# Antibody side chains against an excisionase-family protein

The target was an excisionase-family DNA binding domain-containing protein from Methylobacterium pseudosasicola.

Target sequence: MTANERGQTGAKTISVEEAGRWLGVSRNTAYEAAGRGEIPTIKIGRLLRVPVAPFERMLGLSANSAEAA

Starting antibody Fv, numbered sequentially along each chain: VH: EVQLVQSGPELKKPGASVKVSCKASGYNFTEHAINWVRQAPGQGLEWMGWIVPKVGKSTYADDFKGRFVFSLDTSVSTAYLQISSLKAEDTAVYYCERGDVYDNWGQGTLVTVSS VL: DIQVTQSPSSLSASVGDRVTITCITSTDVGSKLNWYQQKPGKVPKLLISGASTLQPGVPSRFSGSGSGTDFTLTISSLQPEDVATYYCLQYNYLPFTFGQGTKVEIK

The two are predicted to dock like this:
């Protein structure tokens, strides 16, 4: 994780490659998984990004109770 | 409601293997990771690693690379921890855990390794 | 690997006392630190997520603070049912790491 993450709030994204590092897979494998819908992604222009909140929920990194509604 | 129900206690000899199950219910099993946590008797909690069903990939903490294997059977919404070549120091309670909403822990499985 | 050091390892306090437990991480983990309570013979229970977010059903006498490397769990008025071991967990870097635990007892 980088120092940039300490000063930011709100909706955040990471690269598909970085999501792959969290999953223990190569860049190519991460892009293949994203293409199959196994990694949550959004498009920002032509760029494919991984929204941090849903990705962290998939990994069990957040005990977020607010999402029941 | 979300529930994680683990298999019962195991008594094993050194050198044997054990497979602990963790059956999930009350949610879409493939949408959330399963963490494994160890607690030796009288000792603290250790994060062993996790398995991510959506990708089918495991990550292990350094001390658990080798003899410890996580796996899944999505047809029965069950995660497994297999420990091979058991040693006395593997004696512990093993927990499965889904840590996102409402802190869902299994009840723990005591594995005892004794001559 | 990130080291997480809890202080103290154990403490004994009277009912009504303010109790403070600290966790120090070897590297800046932002706010990605949870606090767990484990009562004797029970499974761990999440008290505080993200350094300061109190979980549903957890009494308001519990609070968490800190960011970066220094984190505190506070029990504003210790109750008999708070006898437990408390653990912090950093989850900003793999592998995730628990502190060694703080055992809280009543005098």
């Amino acid at each position: 994780m980088t120092a940039n993450e300490r000063g930011q709030t709100g909706a955040k994204t990471i690269s598909v490659e970085e999501a792959g590092r969290w999953l223990g897979v190569s860049r190519n494998t991460a892009y293949e998984a994203a293409g199959r819908g196994e990694i949550p992604t959004i498009k920002i222009g032509r760029l494919l990004r991984v929204p941090v909140a849903p990705f962290e929920r998939m990994l069990g990194l957040s005990a977020n109770s607010a999402e029941a509604a | 409601e979300v529930q994680l129900v683990q298999s019962g206690p195991e008594l094993k000899k050194p050198g044997a293997s054990v497979k602990v199950s963790c059956k999930a219910s009350g949610y879409n099993f493939t949408e959330h990771a399963i963490n494994w946590v160890r607690q030796a008797p009288g000792q603290g909690l250790e994060w062993m690693g996790w398995i991510v069903p959506k990708v089918g990939k495991s990550t292990y903490a350094d001390d658990f690379k080798g003899r410890f294997v996580f796996s899944l059977d999505t047809s029965v919404s069950t995660a497994y921890l297999q420990i091979s070549s058991l040693k006395a120091e593997d004696t512990a309670v093993y927990y499965c855990e889904r840590g996102d909403v409402y802190d869902n822990w299994g009840q723990g499985t005591l594995v005892t390794v004794s001559s | 690997d990130i080291q997480v050091t809890q202080s103290p390892s154990s403490l004994s306090a009277s009912v009504g006392d303010r109790v403070t437990i600290t966790c120090i991480t070897s590297t800046d983990v932002g706010s990605k630190l949870n606090w767990y309570q484990q009562k004797p013979g029970k499974v761990p229970k999440l008290l505080i997520s993200g350094a300061s977010t109190l979980q549903p059903g957890v009494p308001s006498r519990f609070s968490g603070s800190g960011s970066g490397t220094d984190f505190t769990l506070t029990i504003s008025s210790l109750q008999p049912e708070d006898v437990a071991t408390y653990y912090c967990l950093q989850y900003n870097y793999l592998p995730f790491t628990f502190g060694q635990g703080t055992k809280v007892e009543i005098k």

All structures and outcomes here were computed, and none reflects a measured affinity.

## 1. VH Tyr102→Leu

Swapping VH Tyr102 for leucine in CDR-H3 left predicted affinity about the same. Neither side chain made steady contact with the target, so the ring probably had little to contribute in this pose. VH Val52 lost its contact with target Leu59 at no evident cost. The starting design was retained.

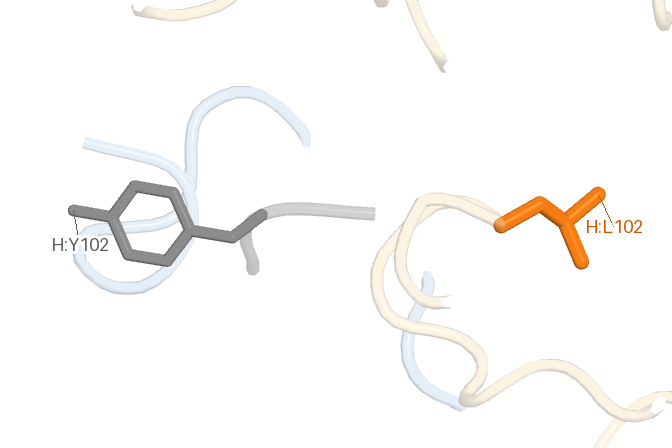
VH Tyr102→Leu with the old binder overlaid on the new pose, old side chain gray and new orange; target residues, blue in other close-ups, were too distant to draw. In every panel, a dashed line is a polar contact in that particular model; some don't hold up in repeat predictions, and the text doesn't count them.

## 2. VH Val52→Thr

The modelled interaction got weaker with VH Val52→Thr in CDR-H2. Valine had rested against target Leu23, Met58 and Leu59, whereas the variant could not be placed reliably. Threonine has nearly the same shape but replaces a methyl with a hydroxyl, which likely suited this hydrophobic patch poorly. Valine stayed.

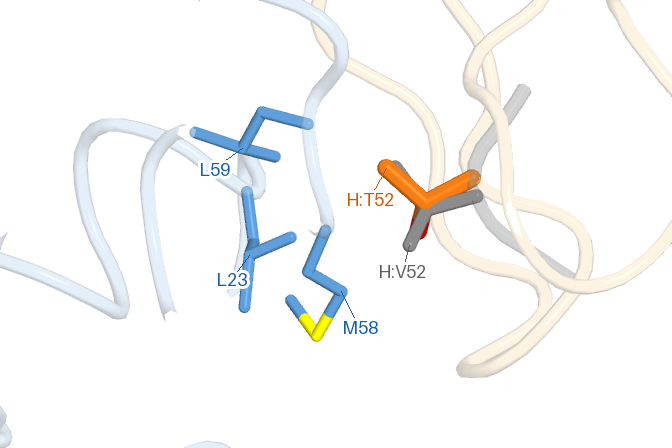
VH Val52→Thr beside target Leu23, Met58 and Leu59.

## 3. VL Leu94→Met

VL Leu94→Met, in CDR-L3, gave a poorer predicted binder and was dropped. Leucine had lain against target Trp22, but with methionine the pose was uncertain. Both are nonpolar, so the indole ring may have favored a compact, branched partner over a flexible one.

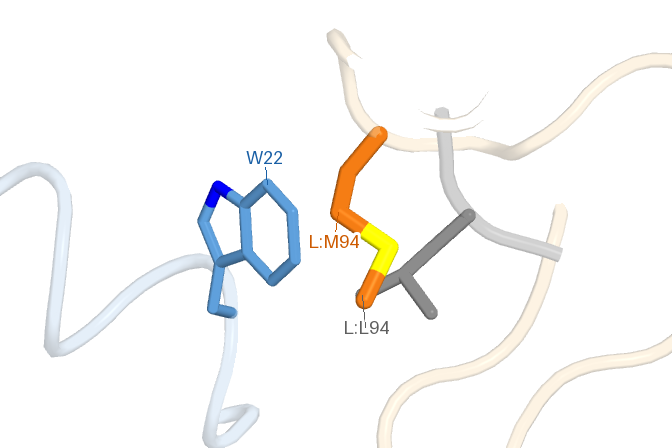
VL Leu94→Met near target Trp22.

## 4. VL Leu94→Thr

Predicted affinity was also lower with VL Leu94→Thr. Again no dependable pose emerged. Shorter and more polar, threonine would offer target Trp22 less hydrophobic surface. Together, the swaps at this position suggested that both size and shape mattered, and leucine remained.

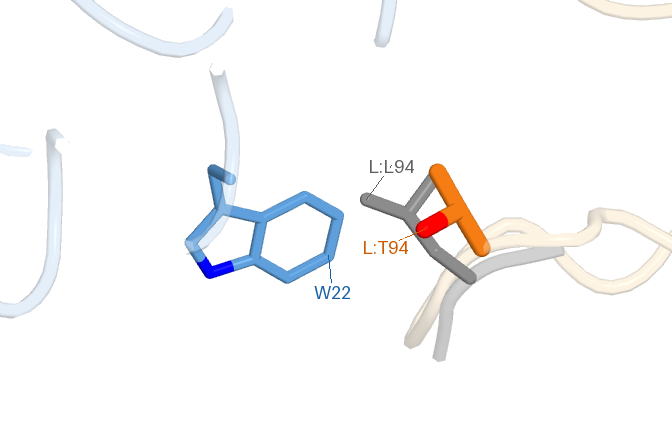
VL Leu94→Thr near target Trp22, with the variant overlaid on the earlier pose.

## 5. VH Lys54→Val

The CDR-H2 variant VH Lys54→Val was inferior by the score and was set aside. Lysine had leaned on target Glu38 and Met58, while the valine variant had no trustworthy placement. Lysine's long hydrocarbon stem may have provided reach that valine lacked, although the loss of charge could also have mattered.

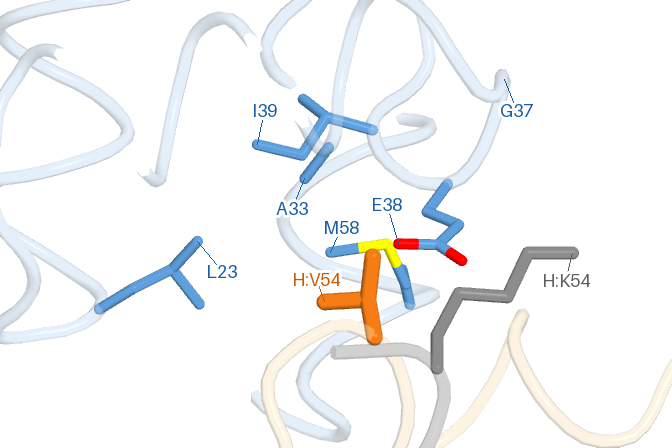
VH Lys54→Val among target Leu23, Ala33, Gly37, Glu38, Ile39 and Met58.

## 6. VH Ala33→Val

Enlarging VH Ala33 to valine in CDR-H1 weakened the modelled interaction. Alanine had touched target Leu59 and shared a backbone hydrogen bond with target Met58. The variant's pose was unresolved. Such bonds require main chains to approach closely, which a branched side chain may have hindered. Alanine was kept.

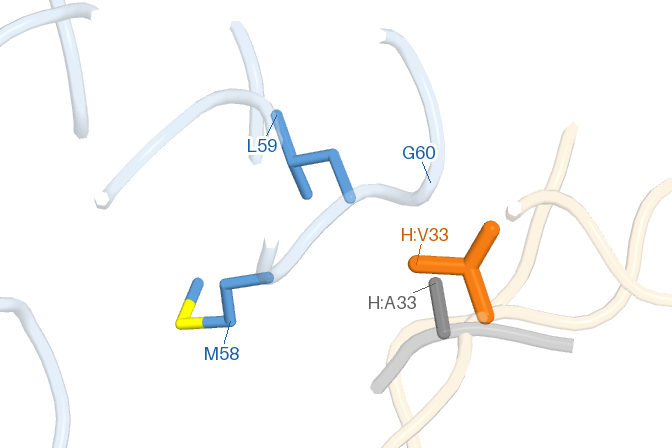
VH Ala33→Val beside target Met58, Leu59 and Gly60.

## 7. VH Asp100→Ile

With VH Asp100→Ile in CDR-H3, predicted affinity was far higher. Aspartate had only grazed target Gly60, Ser62 and Ala63. The pose shifted, and isoleucine settled against target Leu61 while its backbone hydrogen-bonded to that of target Gly60. Neighboring VH Val101 gained the same interactions, and VH His32 came against target Gly60.

Replacing a carboxylate, which is costly to bury, with a hydrophobic group plausibly let the two loops close together. This variant became the best design so far.

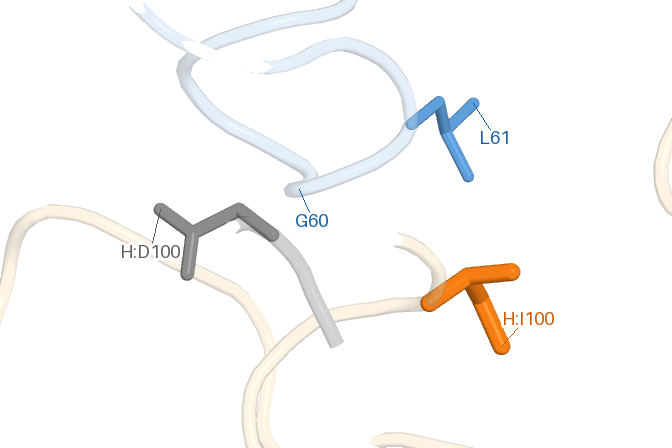
VH Asp100→Ile with target Gly60 and Leu61, the old binder overlaid on the new pose.

## 8. VL Lys32→Asn

VL Lys32→Asn, in CDR-L1, made a poorer predicted binder than the best design so far. Lysine's salt bridge to target Glu56 disappeared, and asparagine merely brushed target Arg6. VH Ala33 gained a backbone hydrogen bond to target Met58. The short amide may have offered too little in exchange for the lost contact, and lysine stayed.

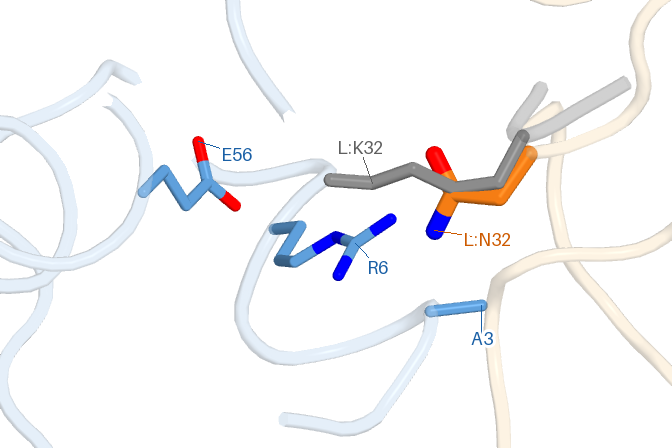
VL Lys32→Asn with target Ala3, Arg6 and Glu56.

## 9. VH Lys57→Arg

The modelled interaction was essentially unchanged by VH Lys57→Arg in CDR-H2. Both residues lay against target Val25, suggesting that either long, basic side chain could serve. Elsewhere, VH Tyr102 lost contact with target Gly60. The swap was not adopted.

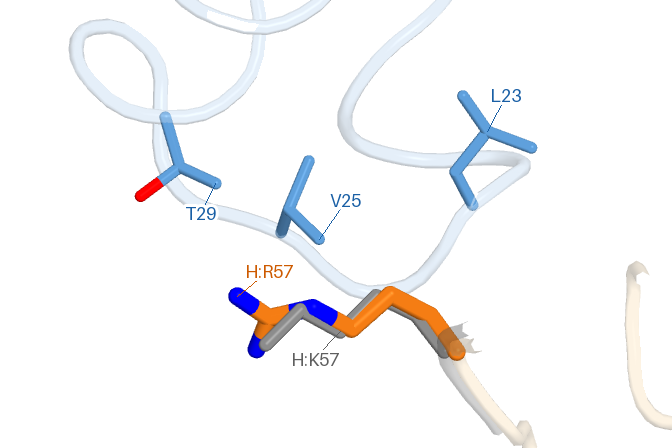
VH Lys57→Arg near target Leu23, Val25 and Thr29.

## 10. VH His32→Asn

VH His32→Asn in CDR-H1 was superior by the score. Like histidine, asparagine hydrogen-bonded to the backbone of target Arg57 and touched target Gly60. Target Glu38 exchanged VH Lys54 for VH Val55 as a neighbor, while VH Tyr102 left target Gly60 and VL Tyr91 left target Leu61.

These contacts did not clearly explain the gain, though the smaller amide may have made the same bond with less crowding. Asn32 joined Ile100 in the best design so far.

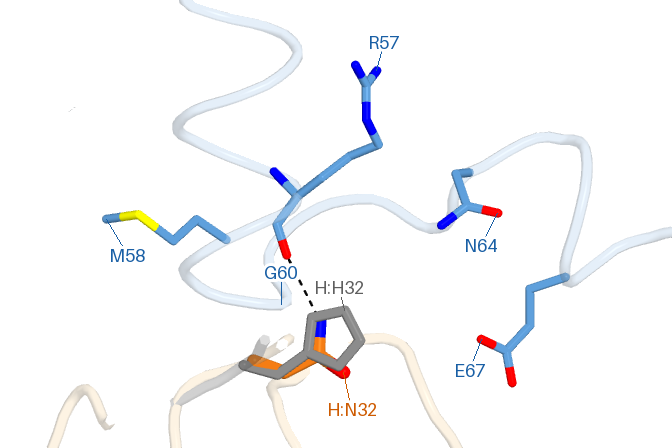
VH His32→Asn with target Arg57, Met58, Gly60, Asn64 and Glu67.

## 11. VH Ala33→Tyr

Predicted affinity was far lower after VH Ala33→Tyr. Alanine's backbone bond to target Met58 and contact with target Leu59 gave way to an uncertain pose. As with valine, the likely difficulty was extra bulk where the main chains met. Alanine again remained.

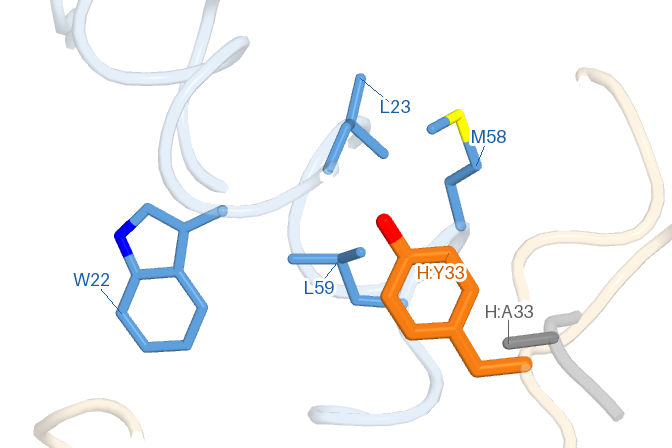
VH Ala33→Tyr among target Trp22, Leu23, Met58 and Leu59.

## 12. VL Tyr93→Phe

VL Tyr93→Phe in CDR-L3 produced a comparable predicted binder. Either ring only skimmed target Trp22, so the tyrosine hydroxyl seemed to contribute little. The best design so far kept tyrosine.

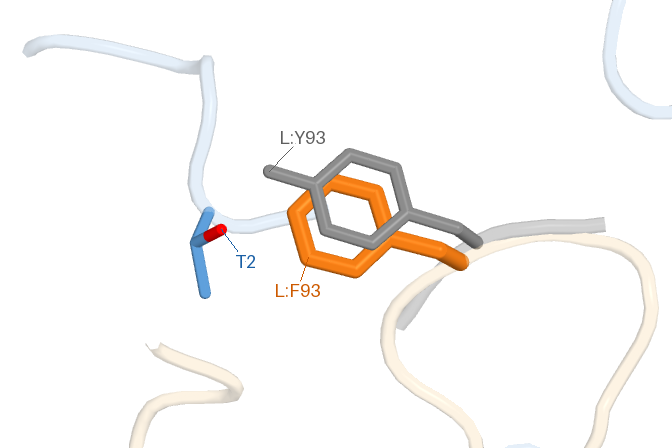
VL Tyr93→Phe near target Thr2.

## 13. VH Thr59→Ala

Trimming VH Thr59 to alanine in CDR-H2 made the modelled interaction stronger. Threonine had hydrogen-bonded to the backbone of target Gly24, whereas alanine had only faint contact with target Trp22, Leu23 and Gly24. However, VH Ala33 gained a backbone hydrogen bond to target Leu59. The smaller residue may have allowed closer seating that outweighed the lost bond. This swap was carried forward.

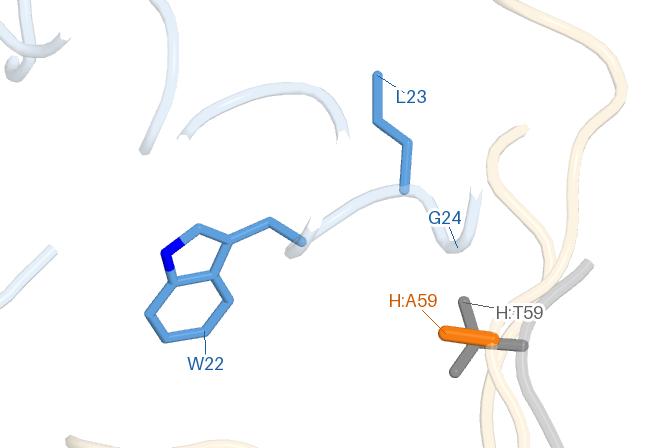
VH Thr59→Ala beside target Trp22, Leu23 and Gly24.

## 14. VH Gly99→Thr

The CDR-H3 swap VH Gly99→Thr yielded a far poorer predicted binder. Glycine had scarcely met target Leu59 and Gly60, and threonine pressed against the latter. VH Asn32 lost both its hydrogen bond to target Arg57 and its contact with target Gly60, and VH Ala33 lost its backbone bond to target Met58. VL Tyr93 gained a hydrogen bond to target Thr2.

The added side chain probably wedged CDR-H1 away from the target, so glycine's value appeared to lie in leaving room. It was retained.

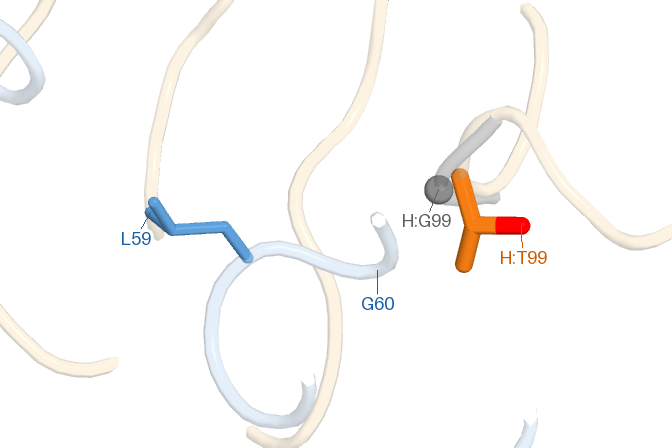
VH Gly99→Thr beside target Leu59 and Gly60.

## 15. VL Lys32→Glu

Reversing the charge with VL Lys32→Glu left predicted affinity roughly level. The salt bridge to target Glu56 became a close approach of like charges, but glutamate hydrogen-bonded to the backbone of target Met1, and VL Tyr93 bonded to target Thr2. Target Glu67 lost both its salt bridge with VH Arg98 and its unfavorable proximity to VH Glu31. VH Ala33 lost its backbone bond to target Met58.

These changes may have offset one another. The Lys32 salt bridge thus seemed dispensable, and its loss alone could not account for the asparagine result. The swap was not kept.

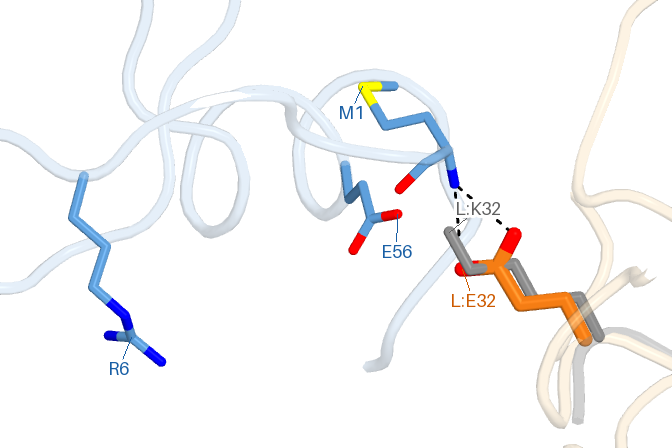
VL Lys32→Glu with target Met1, Arg6 and Glu56.

## The resulting design

The best design overall combined VH Asp100→Ile, His32→Asn and Thr59→Ala. It was a far better predicted binder than the starting antibody, with a confidently modelled interface.

Final sequence: VH: EVQLVQSGPELKKPGASVKVSCKASGYNFTENAINWVRQAPGQGLEWMGWIVPKVGKSAYADDFKGRFVFSLDTSVSTAYLQISSLKAEDTAVYYCERGIVYDNWGQGTLVTVSS VL: DIQVTQSPSSLSASVGDRVTITCITSTDVGSKLNWYQQKPGKVPKLLISGASTLQPGVPSRFSGSGSGTDFTLTISSLQPEDVATYYCLQYNYLPFTFGQGTKVEIK

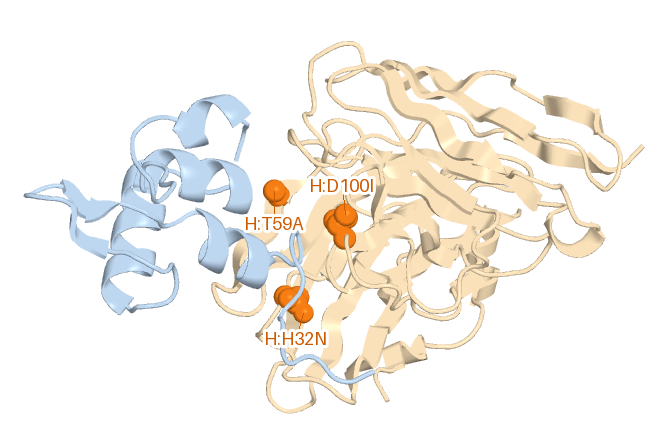
The final complex, target pale blue and binder pale orange, with side chains that differ from the start shown as orange spheres.

## What the predictions favor

The predictions favor close backbone pairing along target Arg57 to Leu61, where a helix runs into a loop. Hydrophobic VH Ile100 and Val101 covered target Leu61 and bonded to the main chain of target Gly60. VH Asn32 supplied a compact hydrogen-bonding group for the target Arg57 backbone. Small residues were preferred at VH 33 and 99 and, beside target Gly24, at VH 59.

Nonpolar contacts surrounded this pairing. Target Trp22 met VH Trp50, VL Leu94 and VL Phe96, while target Leu23 and Leu59 met VH Val52. Long side chains suited VH 54, by target Met58, and VH 57, by target Val25. The salt bridges to target Glu56 and Glu67 appeared more negotiable.

The modelled results argue against aspartate at VH 100, added bulk at VH 33 or 99, a hydroxyl at VH 52, valine at VH 54, asparagine at VL 32, and methionine or threonine at VL 94.